# Shaping a minibinder against a HigA antidote protein

The surface that the binder covered had two textures: a long stretch of loop near the target's N-terminus, and a neighbouring helical face where methionine, valine and alanine lay among glutamates. It belonged to a HigA-family addiction module antidote protein from Bacteroidota, and the binder was a helical miniprotein of 81 residues.

Target sequence: MSTYKVIGNDGRELRPAFPTHPGEVLEMELEARELKKSSFAMDLRMYPSHFSDILKGRRGISAAIALKLEKALGIDAAFWLRMQMDYDLAIERQKLVEA

Starting binder: SESIANLSPEDARKLLKRAADEGGASPESMKLAARRVKKIEPKLPPETREVARLIQEALEKSPKSGAVLILARQFMKGLAQ

Modelled complex:
């Protein structure tokens, strides 16, 4: 329950770089576990092309997918959904700055 | 916003400390990330090298922190720029 912002030495709020799409973390998890992408997609009952889109950041992680990942990898669905939310917000904030 | 690779060690320490409280990653991915950062560490300028060491320490001390894993990945991506 932290509400404090992290303030840098120059007095500005420190922000992490542009939030990572959850697909990037998922790809690293598969690599760390030596799991093949196409086989893993089939284990989730997901078309390999759909799974590839998630890994490449072209498709988001839904709640249903997050629950499949929790069961398969032991990583909470909330973790995947929080990353997706942060990514979506960052994209939308960028649009507001560029408007 | 800037990559953690571009922060001073003091600022990087602050971000890593806050990130350590958030779970979500596996020990396997944390170890992989630590190995990748360690591999590139000797090639880095001194201040960036200190940030790399802080990231490795955080990965080891926070074995389930998804937020620390994300910062480690962002560090490596920032170096590619």
């Amino acid at each position: 329950m932290s509400t404090y912002k992290v303030i840098g030495n120059d007095g500005r709020e420190l922000r992490p770089a542009f939030p990572t799409h959850p697909g990037e973390v998922l790809e690293m998890e598969l690599e760390a576990r030596e799991l093949k992408k196409s086989s893993f997609a089939m284990d989730l009952r997901m078309y390999p092309s759909h799974f590839s889109d998630i890994l490449k950041g072209r498709r988001g992680i839904s709640a249903a997918i997050a629950l499949k990942l929790e069961k398969a990898l032991g990583i909470d669905a909330a973790f995947w959904l929080r990353m997706q939310m942060d990514y979506d917000l960052a994209i939308e904030r960028q649009k507001l700055v560029e408007a | 916003s800037e990559s953690i690779a571009n922060l001073s060690p003091e600022d990087a320490r602050k971000l890593l400390k806050r990130a350590a409280d958030e779970g979500g990653a596996s020990p396997e991915s944390m170890k992989l990330a630590a190995r990748r950062v360690k591999k590139i560490e000797p090639k880095l300028p001194p201040e960036t090298r200190e940030v790399a060491r802080l990231i490795q320490e955080a990965l080891e001390k926070s074995p389930k922190s998804g937020a620390v894993l994300i910062l480690a990945r962002q560090f490596m991506k920032g170096l590619a720029q």

Nothing here was measured; every structure and outcome came from computational prediction.

At the start, the binder's N-terminus and helix 1 followed the target's loop, helix 2 met the helical face around target Glu29 and Ala32, and helix 4 lay across target Thr20 and Glu24. Each trial made substitutions in the binder and was compared with the current lead, the best design up to that point.

## The helical face

Trial 1 combined Ser26Glu with Glu28Gln, and the modelled interaction got weaker. Binder Ser26, in the loop before helix 2, had hydrogen-bonded to target Glu29 through both backbone and side chain, while binder Glu28 rested against target Ala32. The variant could not be placed reliably. A glutamate at 26 would replace a hydrogen-bond donor with a negative charge beside another, a plausible cause of the loss.

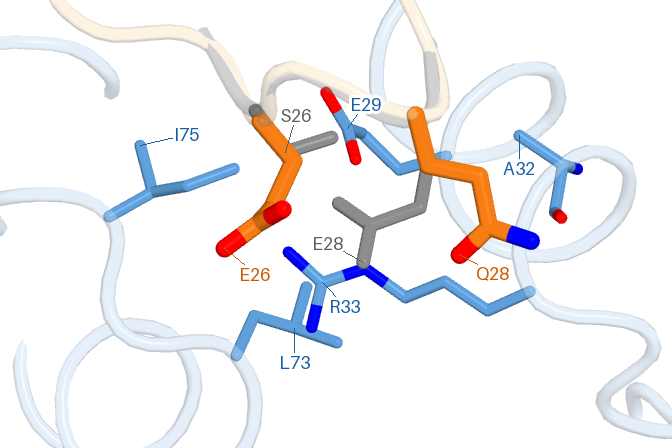
Ser26Glu and Glu28Gln laid onto the earlier pose near target Glu29 and Ala32, with old side chains gray, new ones orange and target residues blue. These views use one predicted model apiece and draw its polar contacts as dashes; the text counts only contacts that most of the models share.

Trial 2, Leu7Ile with Arg73Ile, was predicted to improve binding. In the binder's opening loop, Ile7 settled against target Leu14, which leucine had only grazed. On helix 4, position 73 exchanged a salt bridge with target Glu24 for contact with target Val25 and Met28. Both changes added nonpolar packing, which may have outweighed that bridge and the contacts lost at binder Leu69 and Gln74. This pair became the current lead.

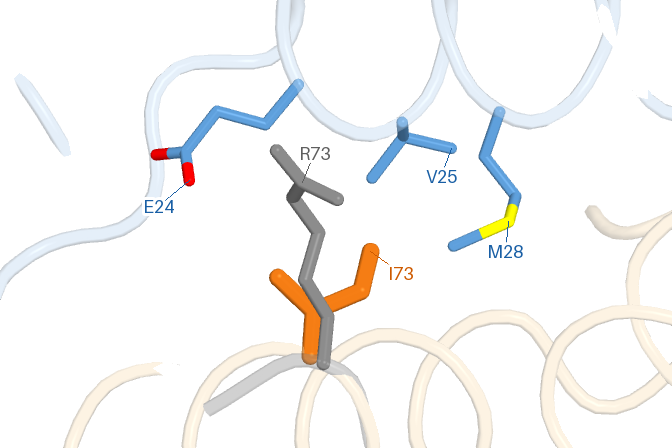
Arg73Ile beside target Glu24, Val25 and Met28.

In trial 3, Ala25Pro and Lys43Asp sent computed binding down. The binder's new loop proline reached target Phe79, whereas alanine had only brushed target Glu29. Position 43, on helix 2, had no lasting contact in either form. Binder Glu2 lost its backbone hydrogen bond to target Ala17, but the local contacts did not explain the decline.

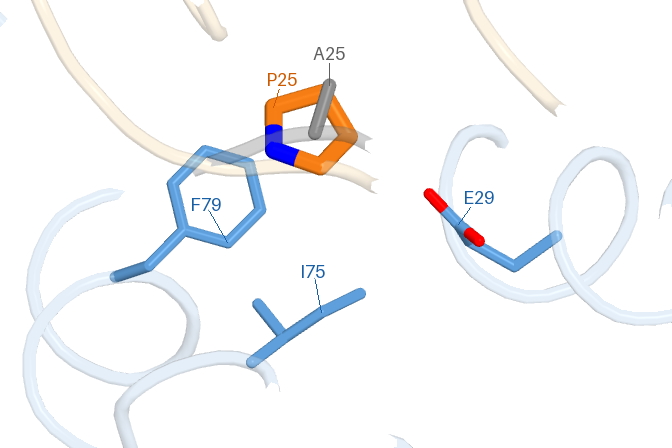
Ala25Pro near target Glu29, Ile75 and Phe79.

Arg36His and Lys77Ile, in trial 4, were predicted to be harmful. Binder Arg36 on helix 2 had formed a salt bridge with target Glu31, and Lys77 on helix 4 another with target Glu24. Histidine is shorter and mostly neutral, and isoleucine is uncharged, so the variant probably gave up both bridges. The model found no dependable arrangement for the complex.

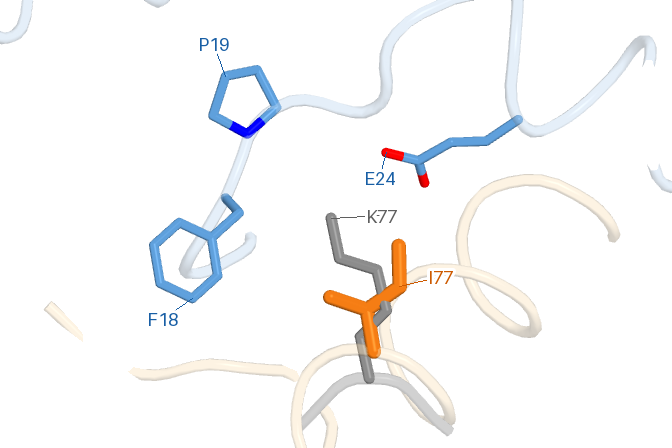
Lys77Ile with target Phe18, Pro19 and Glu24.

## The target's long loop and the approach to helix 2

Trial 5 tried Glu2Lys and Asp11Glu, which left computed binding about level. Binder Glu2 had made backbone hydrogen bonds to target Arg15 and Ala17 and a salt bridge to target Arg12, though it sat near the like charge of target Asp10. Lysine leaned on target Leu14 instead. On helix 1, Glu11 preserved the aspartate's hydrogen bond to the backbone of target Asn9, so the extra length seemed tolerable. The current lead stayed.

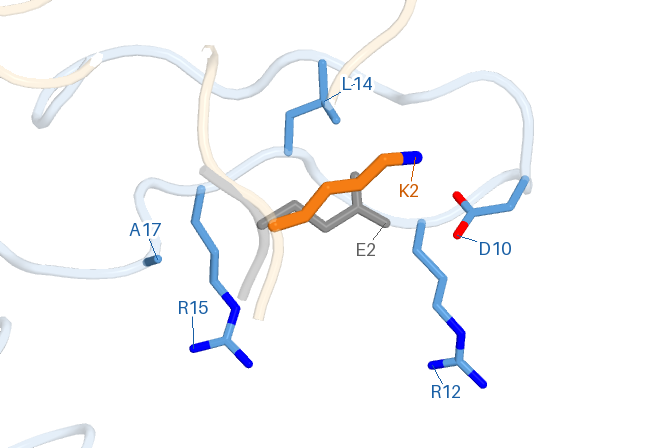
Glu2Lys among target Asp10, Arg12, Leu14, Arg15 and Ala17.

Trial 6 brought Asp11Phe and Ala25Tyr, for a predicted loss. Phenylalanine could not supply the side-chain hydrogen bond from binder position 11 to target Asn9, and tyrosine put a large ring where alanine had skimmed target Glu29. Either might have been responsible, and the variant's position was too uncertain to tell.

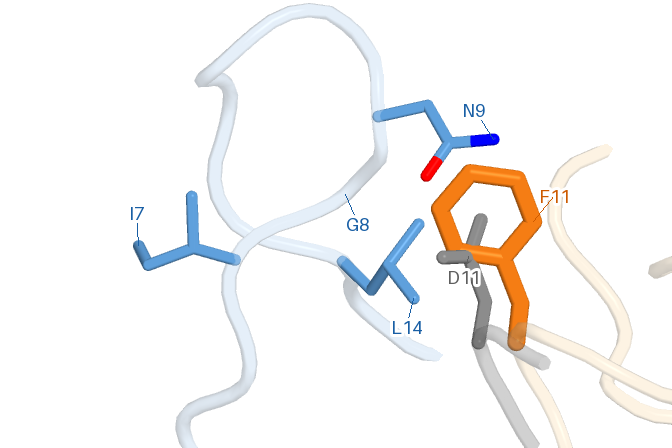
Asp11Phe beside target Gly8, Asn9 and Leu14.

Ala25Gly and Leu32Gln, in trial 7, were predicted to be harmless, without displacing the current lead. The glycine lay at the fringe of target Ile75 and Phe79. On helix 2, binder Leu32 had touched target Met28, Glu31 and Ala32, while glutamine kept only Ala32. New contacts nearby, including binder Arg36 against target Met28, may have compensated.

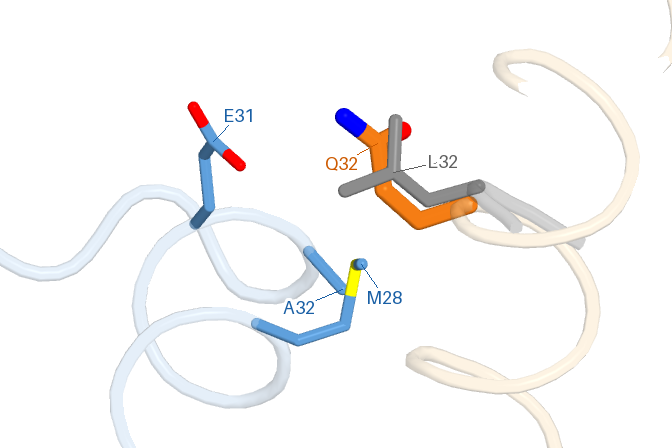
Leu32Gln facing target Met28, Glu31 and Ala32.

With Ser8His, Ala25Phe and Ser29Arg in trial 8, computed binding fell sharply. Binder Ser8, in the opening loop, had scarcely met target Asn9, but Ser29 on helix 2 had sat against target Glu29 and hydrogen-bonded to it. Arginine might look a natural partner for that glutamate, yet no trustworthy complex emerged. All three side chains grew, so crowding was a reasonable suspicion.

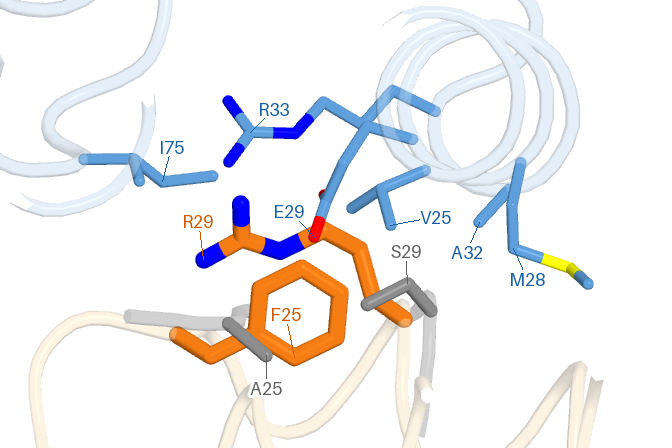
Ser29Arg and Ala25Phe laid onto the earlier pose near target Met28, Glu29, Ala32 and Ile75.

## Around target Asn9, Met28 and Ala32

Trial 9, Glu10Lys with Leu69Ile, made little difference to the modelled interaction and was set aside. On helix 1, lysine dropped the hydrogen bond from binder Glu10 to target Asn9. On helix 4, isoleucine made firmer contact with target Met28 than leucine had. These effects may have cancelled, or neither may have mattered much.

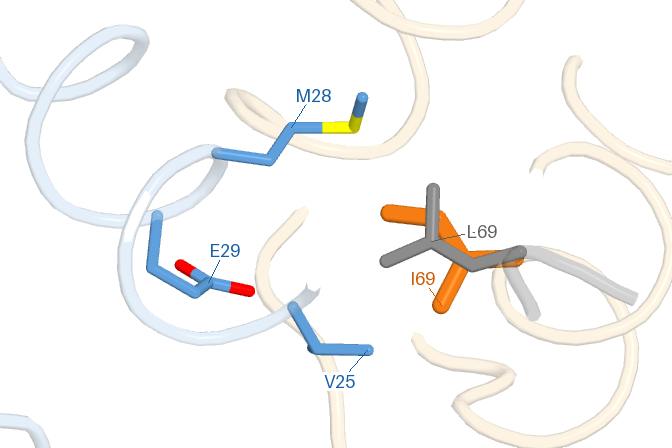
Leu69Ile near target Val25, Met28 and Glu29.

Ile7Val and Glu28Gln, in trial 10, were predicted to be neutral, leaving the current lead in place. The shorter valine largely withdrew from target Leu14, while binder Gln28 lay against target Ala32 just as glutamate had. Tolerance of Glu28Gln here pointed to Ser26Glu as the likelier problem in trial 1, although the backgrounds differed.

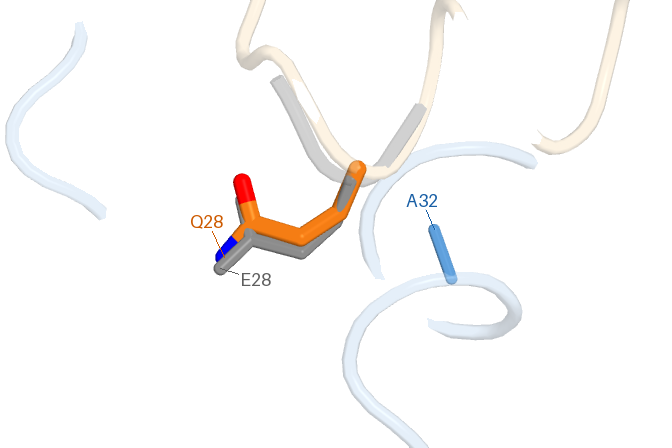
Glu28Gln against target Ala32.

Trial 11 joined Ser3Phe, Asp11Leu and Gln74Tyr, and was predicted to impair binding. Binder Ser3 had been at the edge of target Ala17, Asp11 had bonded to target Asn9, and Gln74 on helix 4 had touched target Pro16 and hydrogen-bonded to target Thr20. The variant had no well-defined placement. As in trial 6, a nonpolar residue at 11 accompanied a loss, but the two new rings were equally possible causes.

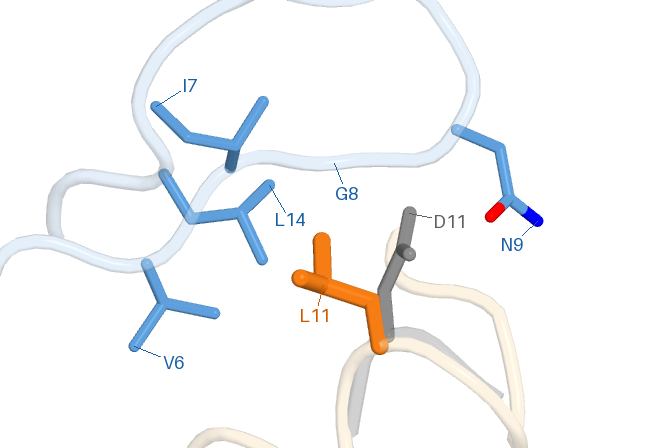
Asp11Leu laid onto the earlier pose beside target Gly8, Asn9 and Leu14.

Lys14His, Glu28Ala and Ser29Ala, in trial 12, produced a large predicted gain. On helix 1, histidine gave up the lysine's contact with target Val6. On helix 2, binder Ala28 still met target Ala32, and binder Ala29 still met target Glu29, now without a hydrogen bond. The contacts alone did not account for the gain. Alanine favors helices and may have suited this close approach, though no substitution was tested alone. All three entered the current lead.

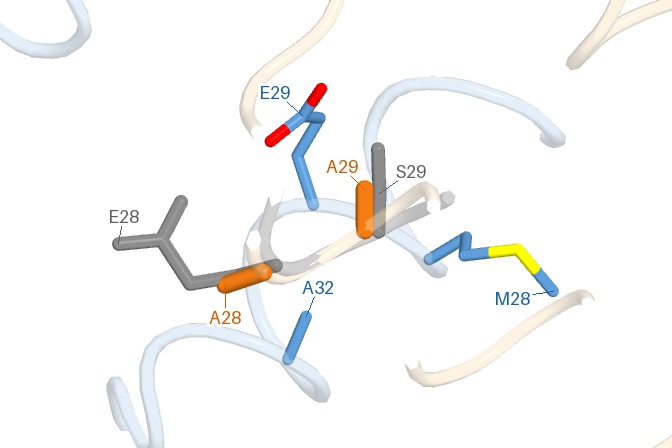
Ser29Ala and Glu28Ala against target Met28, Glu29 and Ala32.

## The binder's termini and the Pro16–Thr20 segment of the target

In trial 13, Glu2Asp and Leu15Asp weakened the modelled interaction. Binder Glu2 had shared a backbone hydrogen bond with target Arg15, whereas aspartate lay against target Pro16. On helix 1, binder position 15 lost its hold on target Val6, and the binder shifted on the target. A carboxylate was probably a poor replacement for leucine beside that nonpolar side chain.

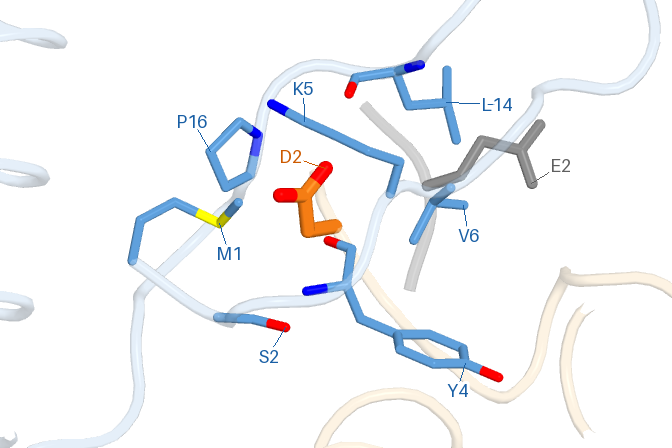
Glu2Asp near target Tyr4, Val6, Leu14 and Pro16, with the old binder laid onto the new pose.

Computed binding went down in trial 14, with Ser1Ala, Ala28Ser and Gln81Lys. The binder's first residue moved from target Arg15 to Ala17, and Ser28 kept its contact with target Ala32. At the C-terminus, lysine lost the glutamine's contact with target Phe18. That was the clearest visible cost, though serine might also have made helix 2 less stable.

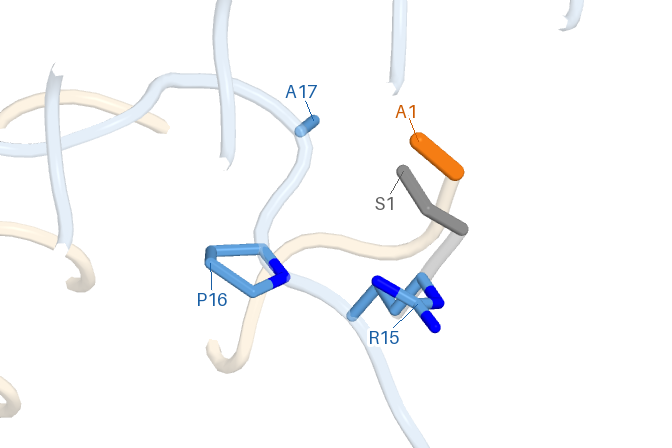
Ser1Ala beside target Arg15, Pro16 and Ala17.

Trial 15 paired Glu10Pro with Gln74Thr, and the modelled interaction got stronger. Binder position 10 had no persistent target contact before or after, though proline can suit the first turn of a helix. Binder Thr74 kept the hydrogen bond to target Thr20 and added contact with target Pro16, as a compact side chain with both hydroxyl and methyl groups could. Binder Ser1 and Glu2 also engaged target Ala17. Both substitutions were carried into the current lead.

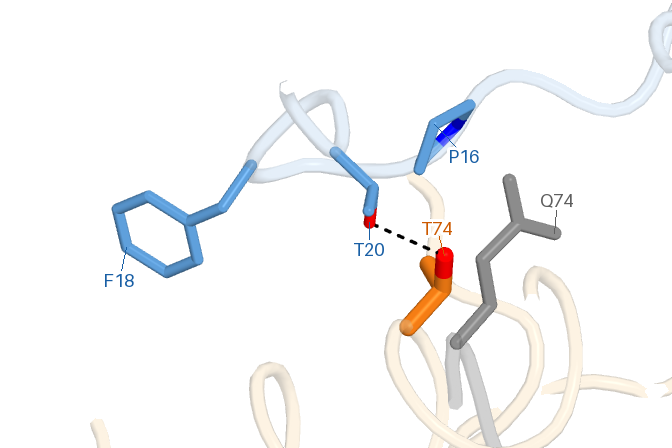
Gln74Thr among target Pro16, Phe18 and Thr20.

Glu2Leu and Gln81Leu, in trial 16, were predicted to be harmful. Binder position 2 lost its backbone hydrogen bond to target Ala17, and position 81 let go of target Phe18. The binder moved, also losing the contacts of Ile7 with target Leu14 and Asp11 with target Asn9. Neither leucine found a steady partner, so added hydrophobicity at the termini appeared to offer nothing.

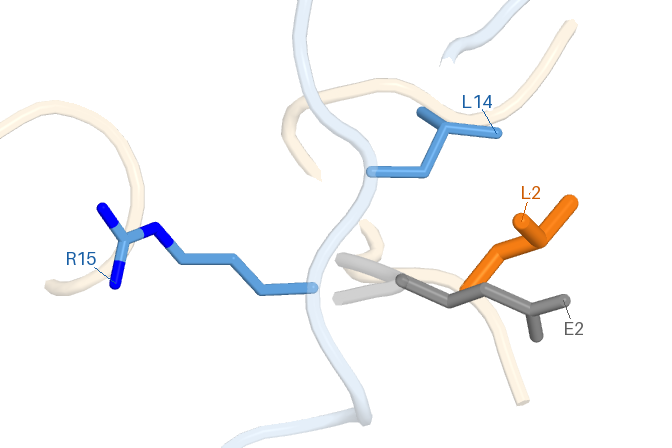
Glu2Leu near target Leu14 and Arg15, with the old binder laid onto the new pose.

## What the target wants

The best design came from trial 15 and carried Leu7Ile, Glu10Pro, Lys14His, Glu28Ala, Ser29Ala, Arg73Ile and Gln74Thr. Its predicted binding was far stronger than the starting design's, and its interface was modelled with confidence.

Final binder: SESIANISPPDARHLLKRAADEGGASPAAMKLAARRVKKIEPKLPPETREVARLIQEALEKSPKSGAVLILAITFMKGLAQ

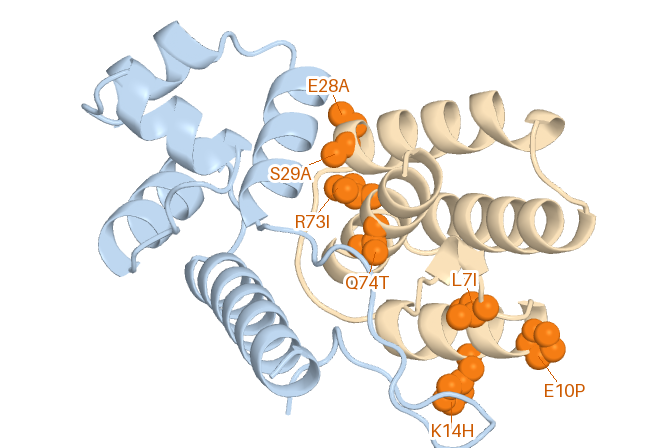
The final complex, with the target pale blue, the binder pale orange and side chains that differ from the start as orange spheres.

The predictions favored a nonpolar centre on helix 4, with binder Ile70 and Ile73 covering target Tyr4, Val25, Met28 and Met83, and a compact hydrogen-bonding threonine at 74 for target Thr20. On helix 2 they favored alanines at 28 and 29. The target's glutamates kept polar partners: binder Ser26 for Glu29, Arg36 for Glu31 and Lys77 for Glu24.

Along the target's loop, the preferred design offered aliphatic residues at 7 and 15 to target Leu14 and Val6, an acidic hydrogen-bond acceptor at 11 to target Asn9, and glutamine at 81 to target Phe18.

Because substitutions always came in groups, the warnings were inferences. The predictions argued against acids at binder positions 15 and 26, rings at 25, bulky residues at 29 and 74, nonpolar residues at 11, leucines at both termini, and removing the positive charges at 36 and 77 together.